# Mutations at a nanobody interface with a CIA30-domain protein

The target is the NADH:ubiquinone oxidoreductase intermediate-associated protein 30 domain-containing protein from Gammaproteobacteria.

Target sequence: MFLLKHLLVFCIIASISTPPLIADDQLISAASLDGLQFRGQTGERGKGDHHEDTISFENGQFRSLDYEEWGFGPAPYSAKKSGNLYHFSATLQSPNRGRLIWQGTIREEEAEASFQWLHERWYWTIDRHYWFKGHRLNKP

Starting nanobody, the first baseline, numbered sequentially along the chain: EVQLVESGGGLVQAGGSLRLSCAASGSTFDILKMGWYRQAPGKQRVVVASILSSGRTYYSNSVKGRFTISRDNAKNTVYLQMNSLKPEDTAVYYCWLLSFPFTLYWGQGTQVTVSS

Modelled complex:
Amino acid sequence: MFLLKHLLVFCIIASISTPPLIADDQLISAASLDGLQFRGQTGERGKGDHHEDTISFENGQFRSLDYEEWGFGPAPYSAKKSGNLYHFSATLQSPNRGRLIWQGTIREEEAEASFQWLHERWYWTIDRHYWFKGHRLNKP
Amino acid sequence: EVQLVESGGGLVQAGGSLRLSCAASGSTFDILKMGWYRQAPGKQRVVVASILSSGRTYYSNSVKGRFTISRDNAKNTVYLQMNSLKPEDTAVYYCWLLSFPFTLYWGQGTQVTVSS
């Protein structure tokens, strides 16, 4: 992949002329995902096992229903829209288990995300990487 | 290390009932979720029901209202009460368990066959 993570490559191949020195803020704007829910599969990157989870956006907050049960409570999210693609991020915190750093995209009825479990200890750090892919549960 | 053993499967007439059990043994620390998947011949394994440590449940639309998941924490056992069984419920039913930090355990499966 490469992304390629680059928005332009991922959403569209619209390589056109480069704008002047000032970026066009109209191409990327703050957005709200409140009211959306997605259910799908999740697992650890590089592993074959997976199970289902539900993620939701409500009242300016993002949550994972499974990880909330382990103390990673809901947290504020940021979202930006570029064309038909939404980008979101949020960091879920746990008192005893560190944090889950989420980054994902939503296009129409599909959500794809990665999240990092980071738990820094005085003698070692847990740093593990996970994925989520799901479909929208609620109607527009 | 966790081992899961399913029981309670078998042959039943349409409209009948079965109760599946799944006992977890071994290092059953920090269990988040237990549940059931099923796999019909030639099909993908799909979720049937799950129950979180909080008691929150999930049911697939195809079984909602007919199946009930429950757990007995003292026995580390999850149950699936299956009522109003249909031929479409015929499958191998797999117990599964999710433990912290993100470890899945699967049982060997128990056959449920619903004849019309």
């Amino acid at each position: 992949m490469f992304l390629l993570k680059h928005l332009l490559v991922f959403c569209i191949i619209a390589s056109i002329s480069t704008p002047p020195l000032i970026a066009d803020d109209q191409l990327i704007s703050a957005a709200s995902l409140d009211g959306l829910q997605f259910r799908g599969q999740t697992g650890e990157r590089g592993k074959g096992d997976h199970h289902e989870d539900t993620i939701s956006f409500e009242n300016g907050q993002f949550r994972s229903l499974d990880y909330e049960e382990w103390g990673f409570g809901p947290a504020p999210y940021s979202a930006k829209k570029s064309g038909n693609l939404y980008h979101f991020s949020a960091t879920l915190q746990s008192p005893n288990r560190g944090r889950l750093i989420w980054q994902g995209t939503i296009r129409e009825e599909e959500a794809e995300a990665s999240f990092q479990w980071l738990h820094e200890r005085w003698y070692w750090t847990i740093d593990r990487h996970y994925w989520f892919k799901g479909h929208r549960l609620n109607k527009p | 290390e966790v081992q899961l053993v399913e029981s309670g499967g078998g042959l039943v007439q349409a409209g009948g009932s079965l109760r599946l059990s799944c006992a977890a043994s071994g290092s059953t620390f920090d269990i988040l979720k237990m549940g059931w998947y099923r796999q019909a011949p030639g099909k993908q394994r799909v979720v049937v029901a799950s129950i979180l440590s909080s008691g929150r449940t999930y049911y697939s639309n195809s079984v909602k209202g007919r199946f009930t998941i429950s757990r007995d924490n003292a026995k580390n056992t999850v149950y699936l009460q299956m009522n109003s069984l249909k031929p479409e419920d015929t499958a191998v039913y797999y117990c599964w368990l999710l433990s912290f930090p993100f470890t899945l355990y699967w049982g060997q499966g128990t056959q449920v066959t619903v004849s019309s």

The structures are computed models, and every effect on binding described below comes from a calculated judgement of the interface, not from a measurement.

## L98I

The L98I mutant was predicted to bind about as well as the baseline, which therefore stayed as it was. Leu98 lies in CDR3, where it rested against the target's His51. Ile98 kept that contact and also touched the target's Trp70, while the binder's Phe102 lost its contact with Gly43 of the target. Leucine and isoleucine are both aliphatic and equal in size, which probably explains why so little changed.

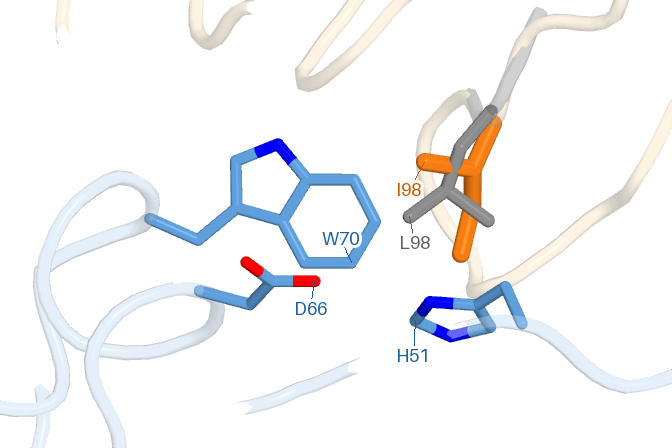
Close-up of L98I, with the old side chain in gray, the new one in orange and the target's His51, Asp66 and Trp70 in blue. Each close-up shows one of several predicted models, with close polar atoms joined by dashes; the discussion ignores those that don't recur across predictions.

## P101I

The mutation P101I was predicted to impair binding, and the baseline was kept. In CDR3, Pro101 sat against the target's Trp117. Ile101 lost that contact, although its backbone formed a hydrogen bond to Arg128 of the target. Elsewhere, Lys33 gained a salt bridge with Glu52, but Asp30 lost its salt bridge with Arg97, and both Leu32 and Phe100 gave up a contact. The loss of nonpolar contact with Trp117 may have contributed, though with so many shifts its share is uncertain.

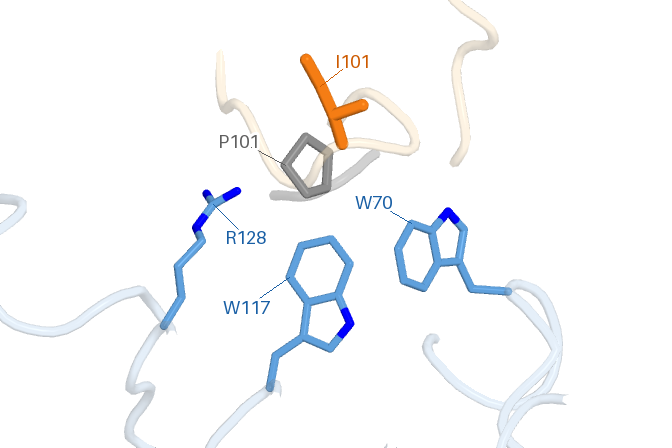
Close-up of P101I with the target's Trp70, Trp117 and Arg128.

## R56I

Replacing Arg56 with isoleucine was predicted to leave binding essentially unchanged, so the baseline was not replaced. This CDR2 residue had only marginal contact with the target's Leu65 and Glu69, and Ile56 kept a marginal contact with Glu69 alone. With so little interaction at stake in this model, even the loss of a positive charge seems to have mattered little.

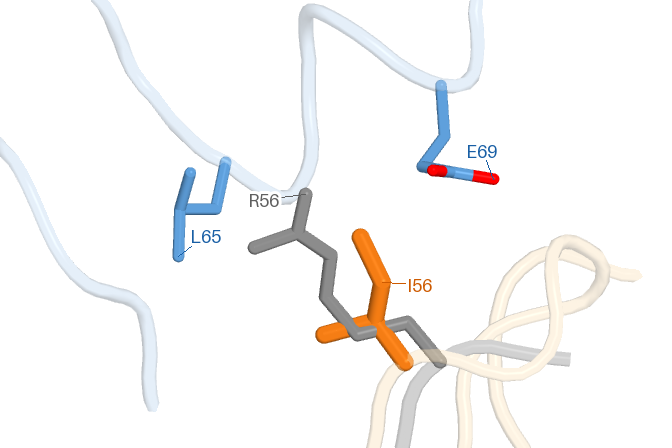
Close-up of R56I with the target's Leu65 and Glu69.

## L98H

The L98H mutant was predicted to impair binding severely, and the baseline stood. Leu98 still touched His51 of the target in that baseline. With His98, the modelling gave no dependable placement of the binder, so there are no new contacts from which to explain the result. One plausible inference is that a polar histidine suits this spot less well than a nonpolar side chain.

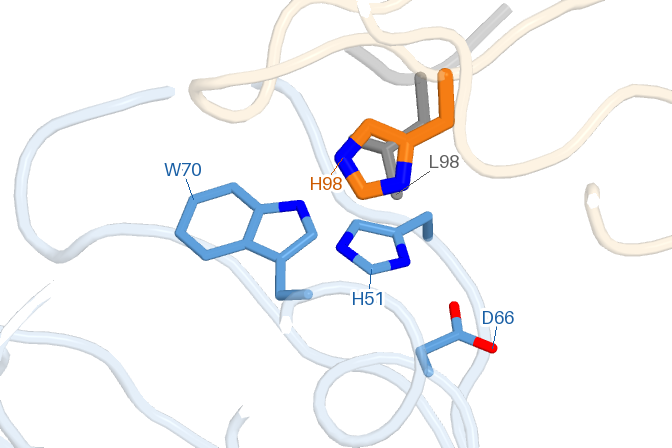
Close-up of L98H with the target's His51, Asp66 and Trp70.

## L98F

At the same position, L98F was predicted to improve binding, and this mutant became the new baseline. Where Leu98 had touched only His51, Phe98 reached His51, Tyr67 and Trp70 of the target. Lys33 also gained contact with His51, Leu52 with Asp66, and Phe102 with Trp117, while Phe102 gave up Gly43 and His51. The larger, aromatic side chain probably suited this neighborhood because it could meet several aromatic target residues at once.

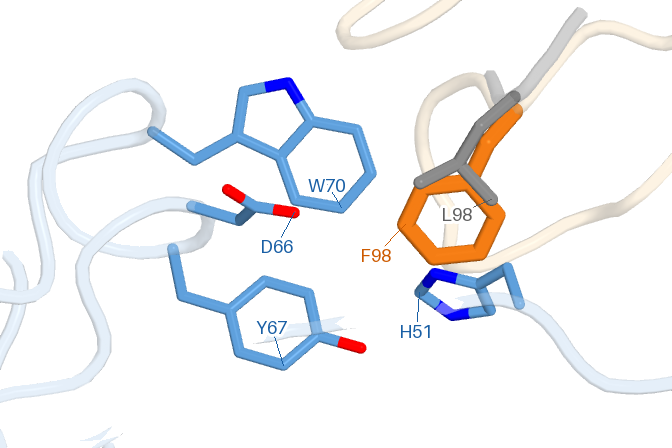
Close-up of L98F with the target's His51, Asp66, Tyr67 and Trp70.

## S54H

The mutation S54H was predicted to impair binding by a large margin, so the baseline with Phe98 was retained. Ser54, in CDR2, hydrogen-bonded to the target's Glu69, and His54 did the same. The recorded contacts therefore do not account for the drop. The greater bulk of histidine may have been costly where a small serine had fitted, but that remains a guess.

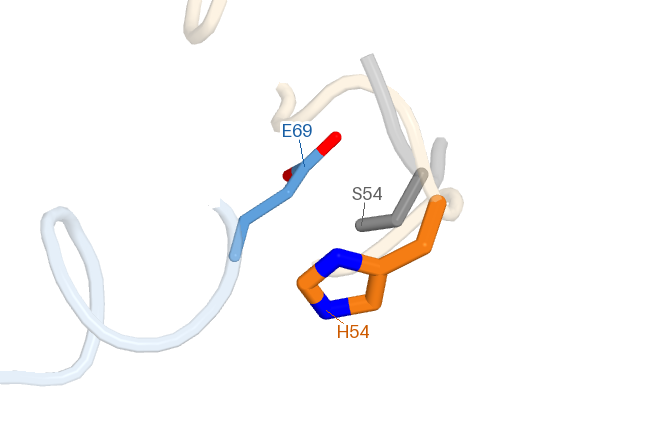
Close-up of S54H with the target's Glu69.

## K33N

The K33N mutant was also predicted to bind far less well, and it was not carried forward. Lys33, in CDR1, had made a salt bridge with the target's Asp66, a hydrogen bond to His51 and another to the backbone of Glu52. With Asn33, the model offered no reliable pose, so its replacement contacts are unknown. Asparagine is shorter and uncharged, so it could not have restored the salt bridge, which is a likely part of the loss.

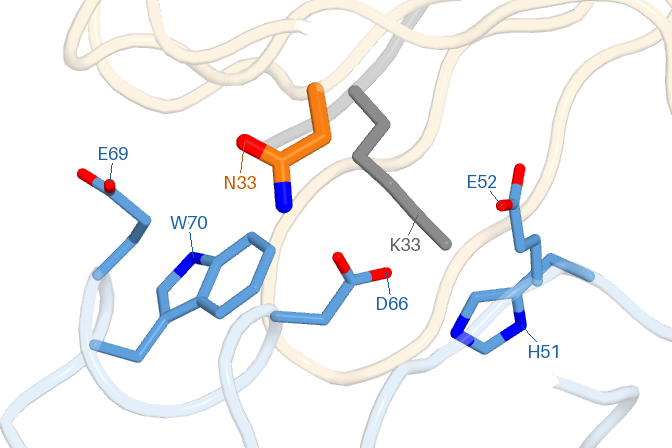
Close-up of K33N with the target's His51, Glu52, Asp66, Glu69 and Trp70.

## S50H

Binding was predicted to be strongly impaired by S50H, and the baseline did not change. Ser50, in CDR2, came only marginally near the target's Arg39, and His50 came only marginally near Glu52. The clearer changes were at neighboring binder residues: Lys33 lost its contact with His51, Leu52 its contact with Asp66, and Ser53 a hydrogen bond to Glu69. A plausible reading is that the bulkier histidine disturbed a region where the small serine had left its neighbors in place.

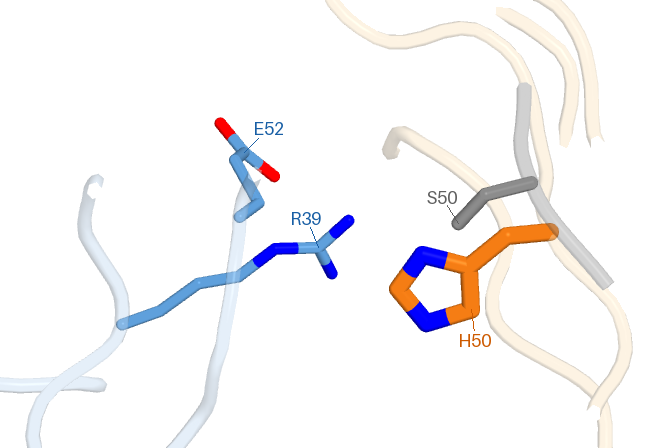
Close-up of S50H with the target's Arg39 and Glu52.

## F100W

The F100W mutant was predicted to improve binding and became the new baseline, now carrying Phe98 and Trp100. Phe100, in CDR3, had touched the target's Trp70, Arg97 and Trp117. Trp100 kept Arg97 and Trp117 but not Trp70, so a simple tally of contacts does not explain the gain. Tryptophan's larger aromatic surface may have made the contacts that remained more favorable.

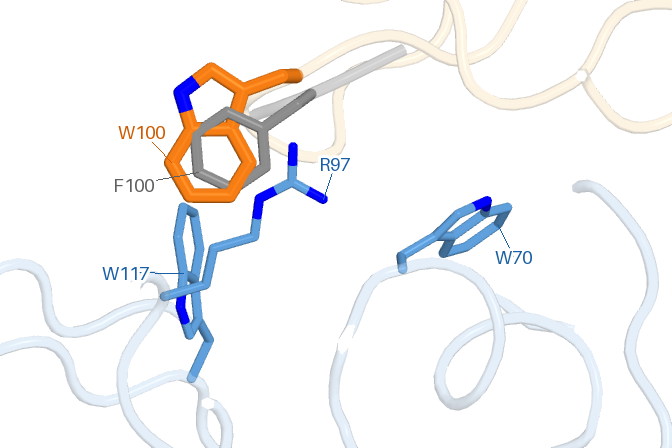
Close-up of F100W with the target's Trp70, Arg97 and Trp117.

## L104W

A further tryptophan in CDR3, L104W, was predicted to impair binding, and the baseline was kept. Leu104 lay against the target's Asp49, His50 and His51, and Trp104 met the same three residues. There were even gains elsewhere: the backbone of Asp30 hydrogen-bonded to Trp70, Leu32 touched Tyr67, and Tyr37 hydrogen-bonded to the backbone of His50. The contacts leave the result unexplained, although the extra bulk may have been hard to accommodate.

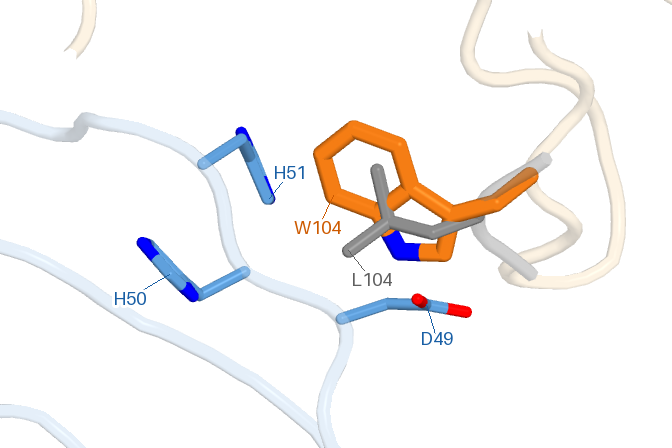
Close-up of L104W with the target's Asp49, His50 and His51.

## W96D

The mutation W96D was predicted to impair binding drastically, so it was left behind. Trp96, in CDR3, had rested against the target's His51, whereas Asp96 had no steady contact with the target. The binder also settled in a different pose, which limits any residue-by-residue comparison. Exchanging a large aromatic side chain for a small, charged one probably removed support that the original arrangement needed.

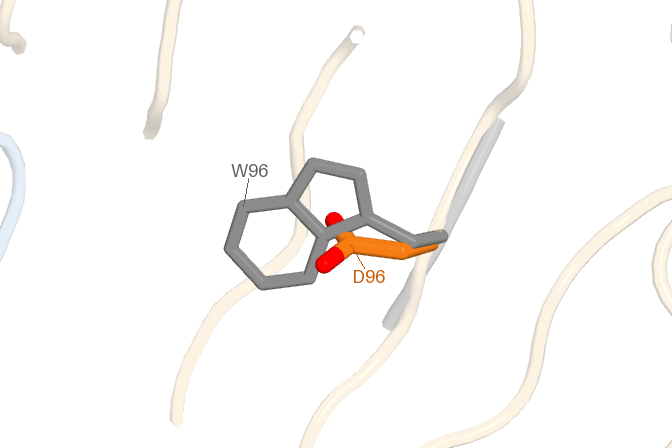
Close-up of W96D, with the old binder laid onto the new pose; no target residue is close enough to be drawn.

## T103S

The T103S mutant was predicted to bind about as well as the baseline, which remained in place. Thr103, in CDR3, made only slight contact with the target's Arg128, and so did Ser103. Arg56 gained contact with Leu65, with no evident effect on the outcome. The two side chains are both small and carry a hydroxyl group, so a near-neutral result is unsurprising.

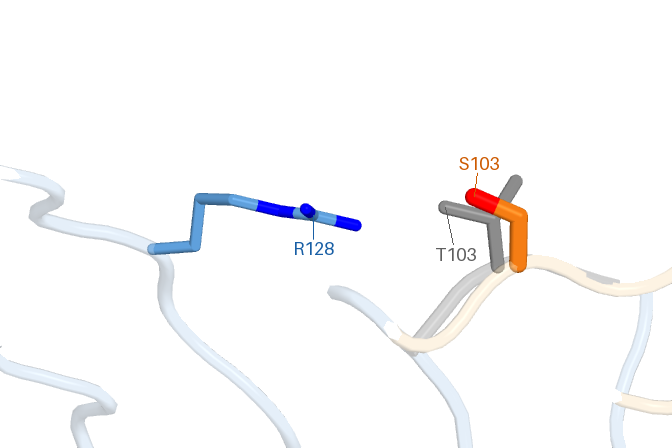
Close-up of T103S with the target's Arg128.

## Y58R

Changing Tyr58 to arginine was predicted to impair binding, and the mutation was not adopted. Tyr58, in CDR2, had lain against Arg39 of the target. Arg58 instead placed a second positive charge close to that residue. Trp100 gained contact with the target's Phe72, but this evidently did not compensate. Repulsion between like charges is the likeliest reason for the loss.

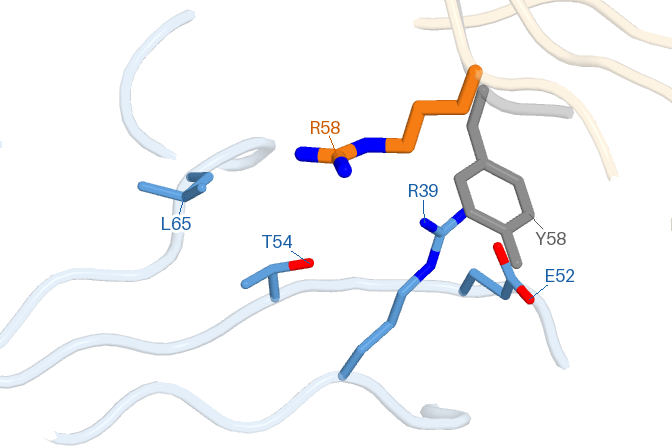
Close-up of Y58R with the target's Arg39, Glu52, Thr54 and Leu65.

## P101S

The P101S mutant was predicted to impair binding severely, leaving the baseline unchanged. Pro101 had touched the target's Trp117 while its backbone hydrogen-bonded to Arg128. Ser101 kept the backbone hydrogen bond but lost Trp117, and the neighboring Trp100 lost both Arg97 and Trp117. New contacts from Arg56 to Leu65 and from Phe102 to Leu100 did not make up for this. As with Ile101, the loss of proline's contact with Trp117 probably mattered, and the hydrogen bond alone did not rescue binding in the model.

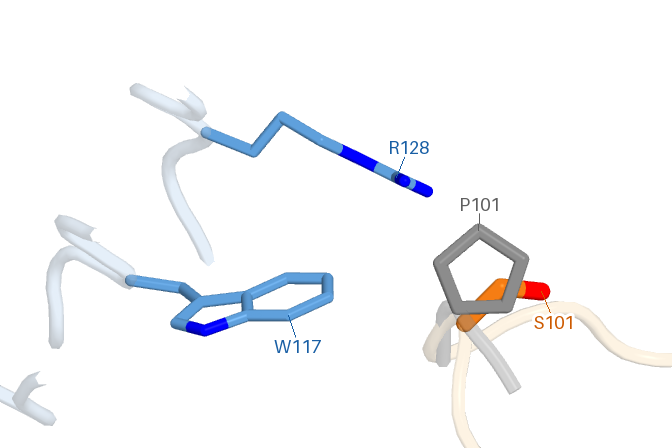
Close-up of P101S with the target's Trp117 and Arg128.

## F102Y

The mutation F102Y was predicted to impair binding by a large margin, and the baseline was retained. Phe102, in CDR3, had touched the target's Tyr67, Trp70, Phe72 and Trp117, with a backbone hydrogen bond to Arg128. Tyr102 touched only Tyr67 and Tyr130, and Trp96 lost its contact with His51. Tyrosine differs from phenylalanine by one hydroxyl group, so that added polarity was probably unwelcome in such an aromatic setting.

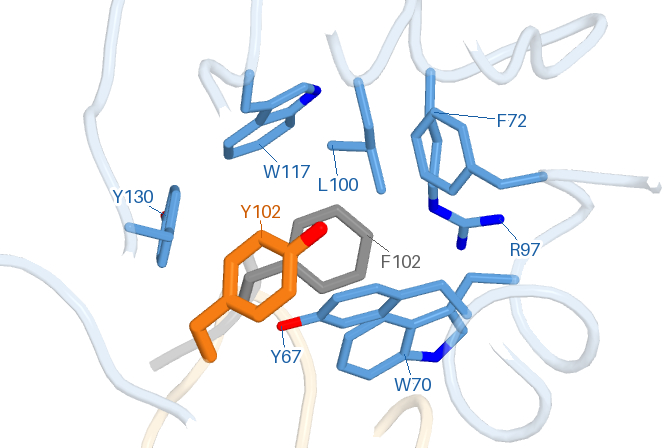
Close-up of F102Y with the target's Tyr67, Trp70, Phe72, Arg97, Leu100, Trp117 and Tyr130.

## S53K

The S53K mutant was predicted to improve binding and replaced the baseline. Ser53, in CDR2, had no steady contact with the target. Lys53 lay against Glu69, and its side chain hydrogen-bonded to that residue's backbone. In CDR1, Asp30 gained hydrogen bonds to Trp70 through both its backbone and its side chain, and Leu32 gained contact with Tyr67. A positive charge beside the acidic Glu69 is a reasonable explanation, though the CDR1 changes may also have helped.

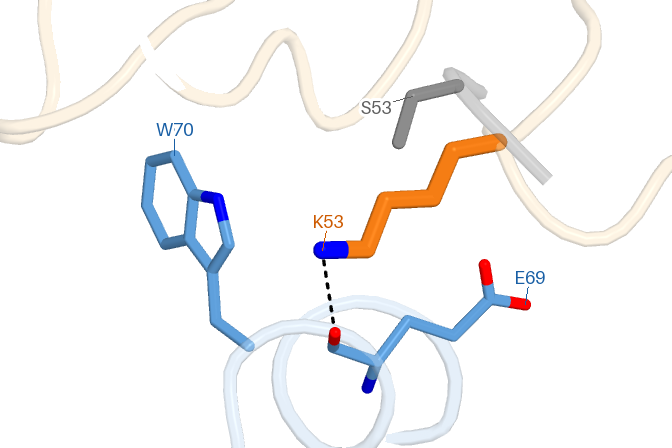
Close-up of S53K with the target's Glu69 and Trp70.

## The final design

The best design overall carried L98F, F100W and S53K, and was predicted to bind far better than the starting nanobody.

Final nanobody sequence: EVQLVESGGGLVQAGGSLRLSCAASGSTFDILKMGWYRQAPGKQRVVVASILKSGRTYYSNSVKGRFTISRDNAKNTVYLQMNSLKPEDTAVYYCWLFSWPFTLYWGQGTQVTVSS

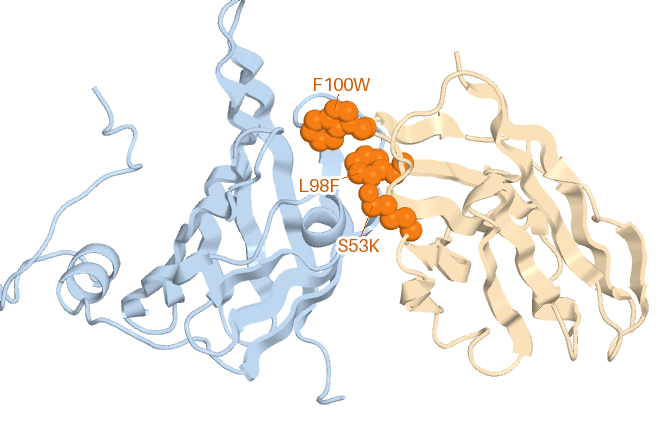
The whole final complex, with the target in pale blue, the binder in pale orange and the side chains that differ from the start shown as orange spheres.

## What this target wants from a binder

The predictions favor a largely aromatic CDR3 against the target's Tyr67, Trp70, Trp117 and neighboring residues. Position 98 favored phenylalanine, accepted isoleucine about as well as leucine, and did poorly with histidine. Position 100 favored tryptophan over phenylalanine. Position 102 favored phenylalanine, and even tyrosine was costly. Proline at 101 outperformed both isoleucine and serine, while Trp96 and Leu104 were each better left alone. More bulk is thus not a general remedy: tryptophan helped at 100 but not at 104.

Around the target's acidic Asp66 and Glu69, the predictions favor positive charge in the right places. Lys33 appears important, and lysine at 53 was beneficial. Arg56 is less certain: its loss made little difference in the starting design, but it forms salt bridges with both acidic residues in the final model, where its replacement was not tested. Near the target's Arg39, by contrast, a positive charge at 58 is best avoided, and tyrosine is preferred.

Positions 50 and 54 favored serine over histidine, perhaps because space is limited, while position 103 tolerated a change from threonine to serine. Asp30, Leu32 and Leu52 also contact the target in the final model, but they were never varied, so their importance remains an inference from the structure.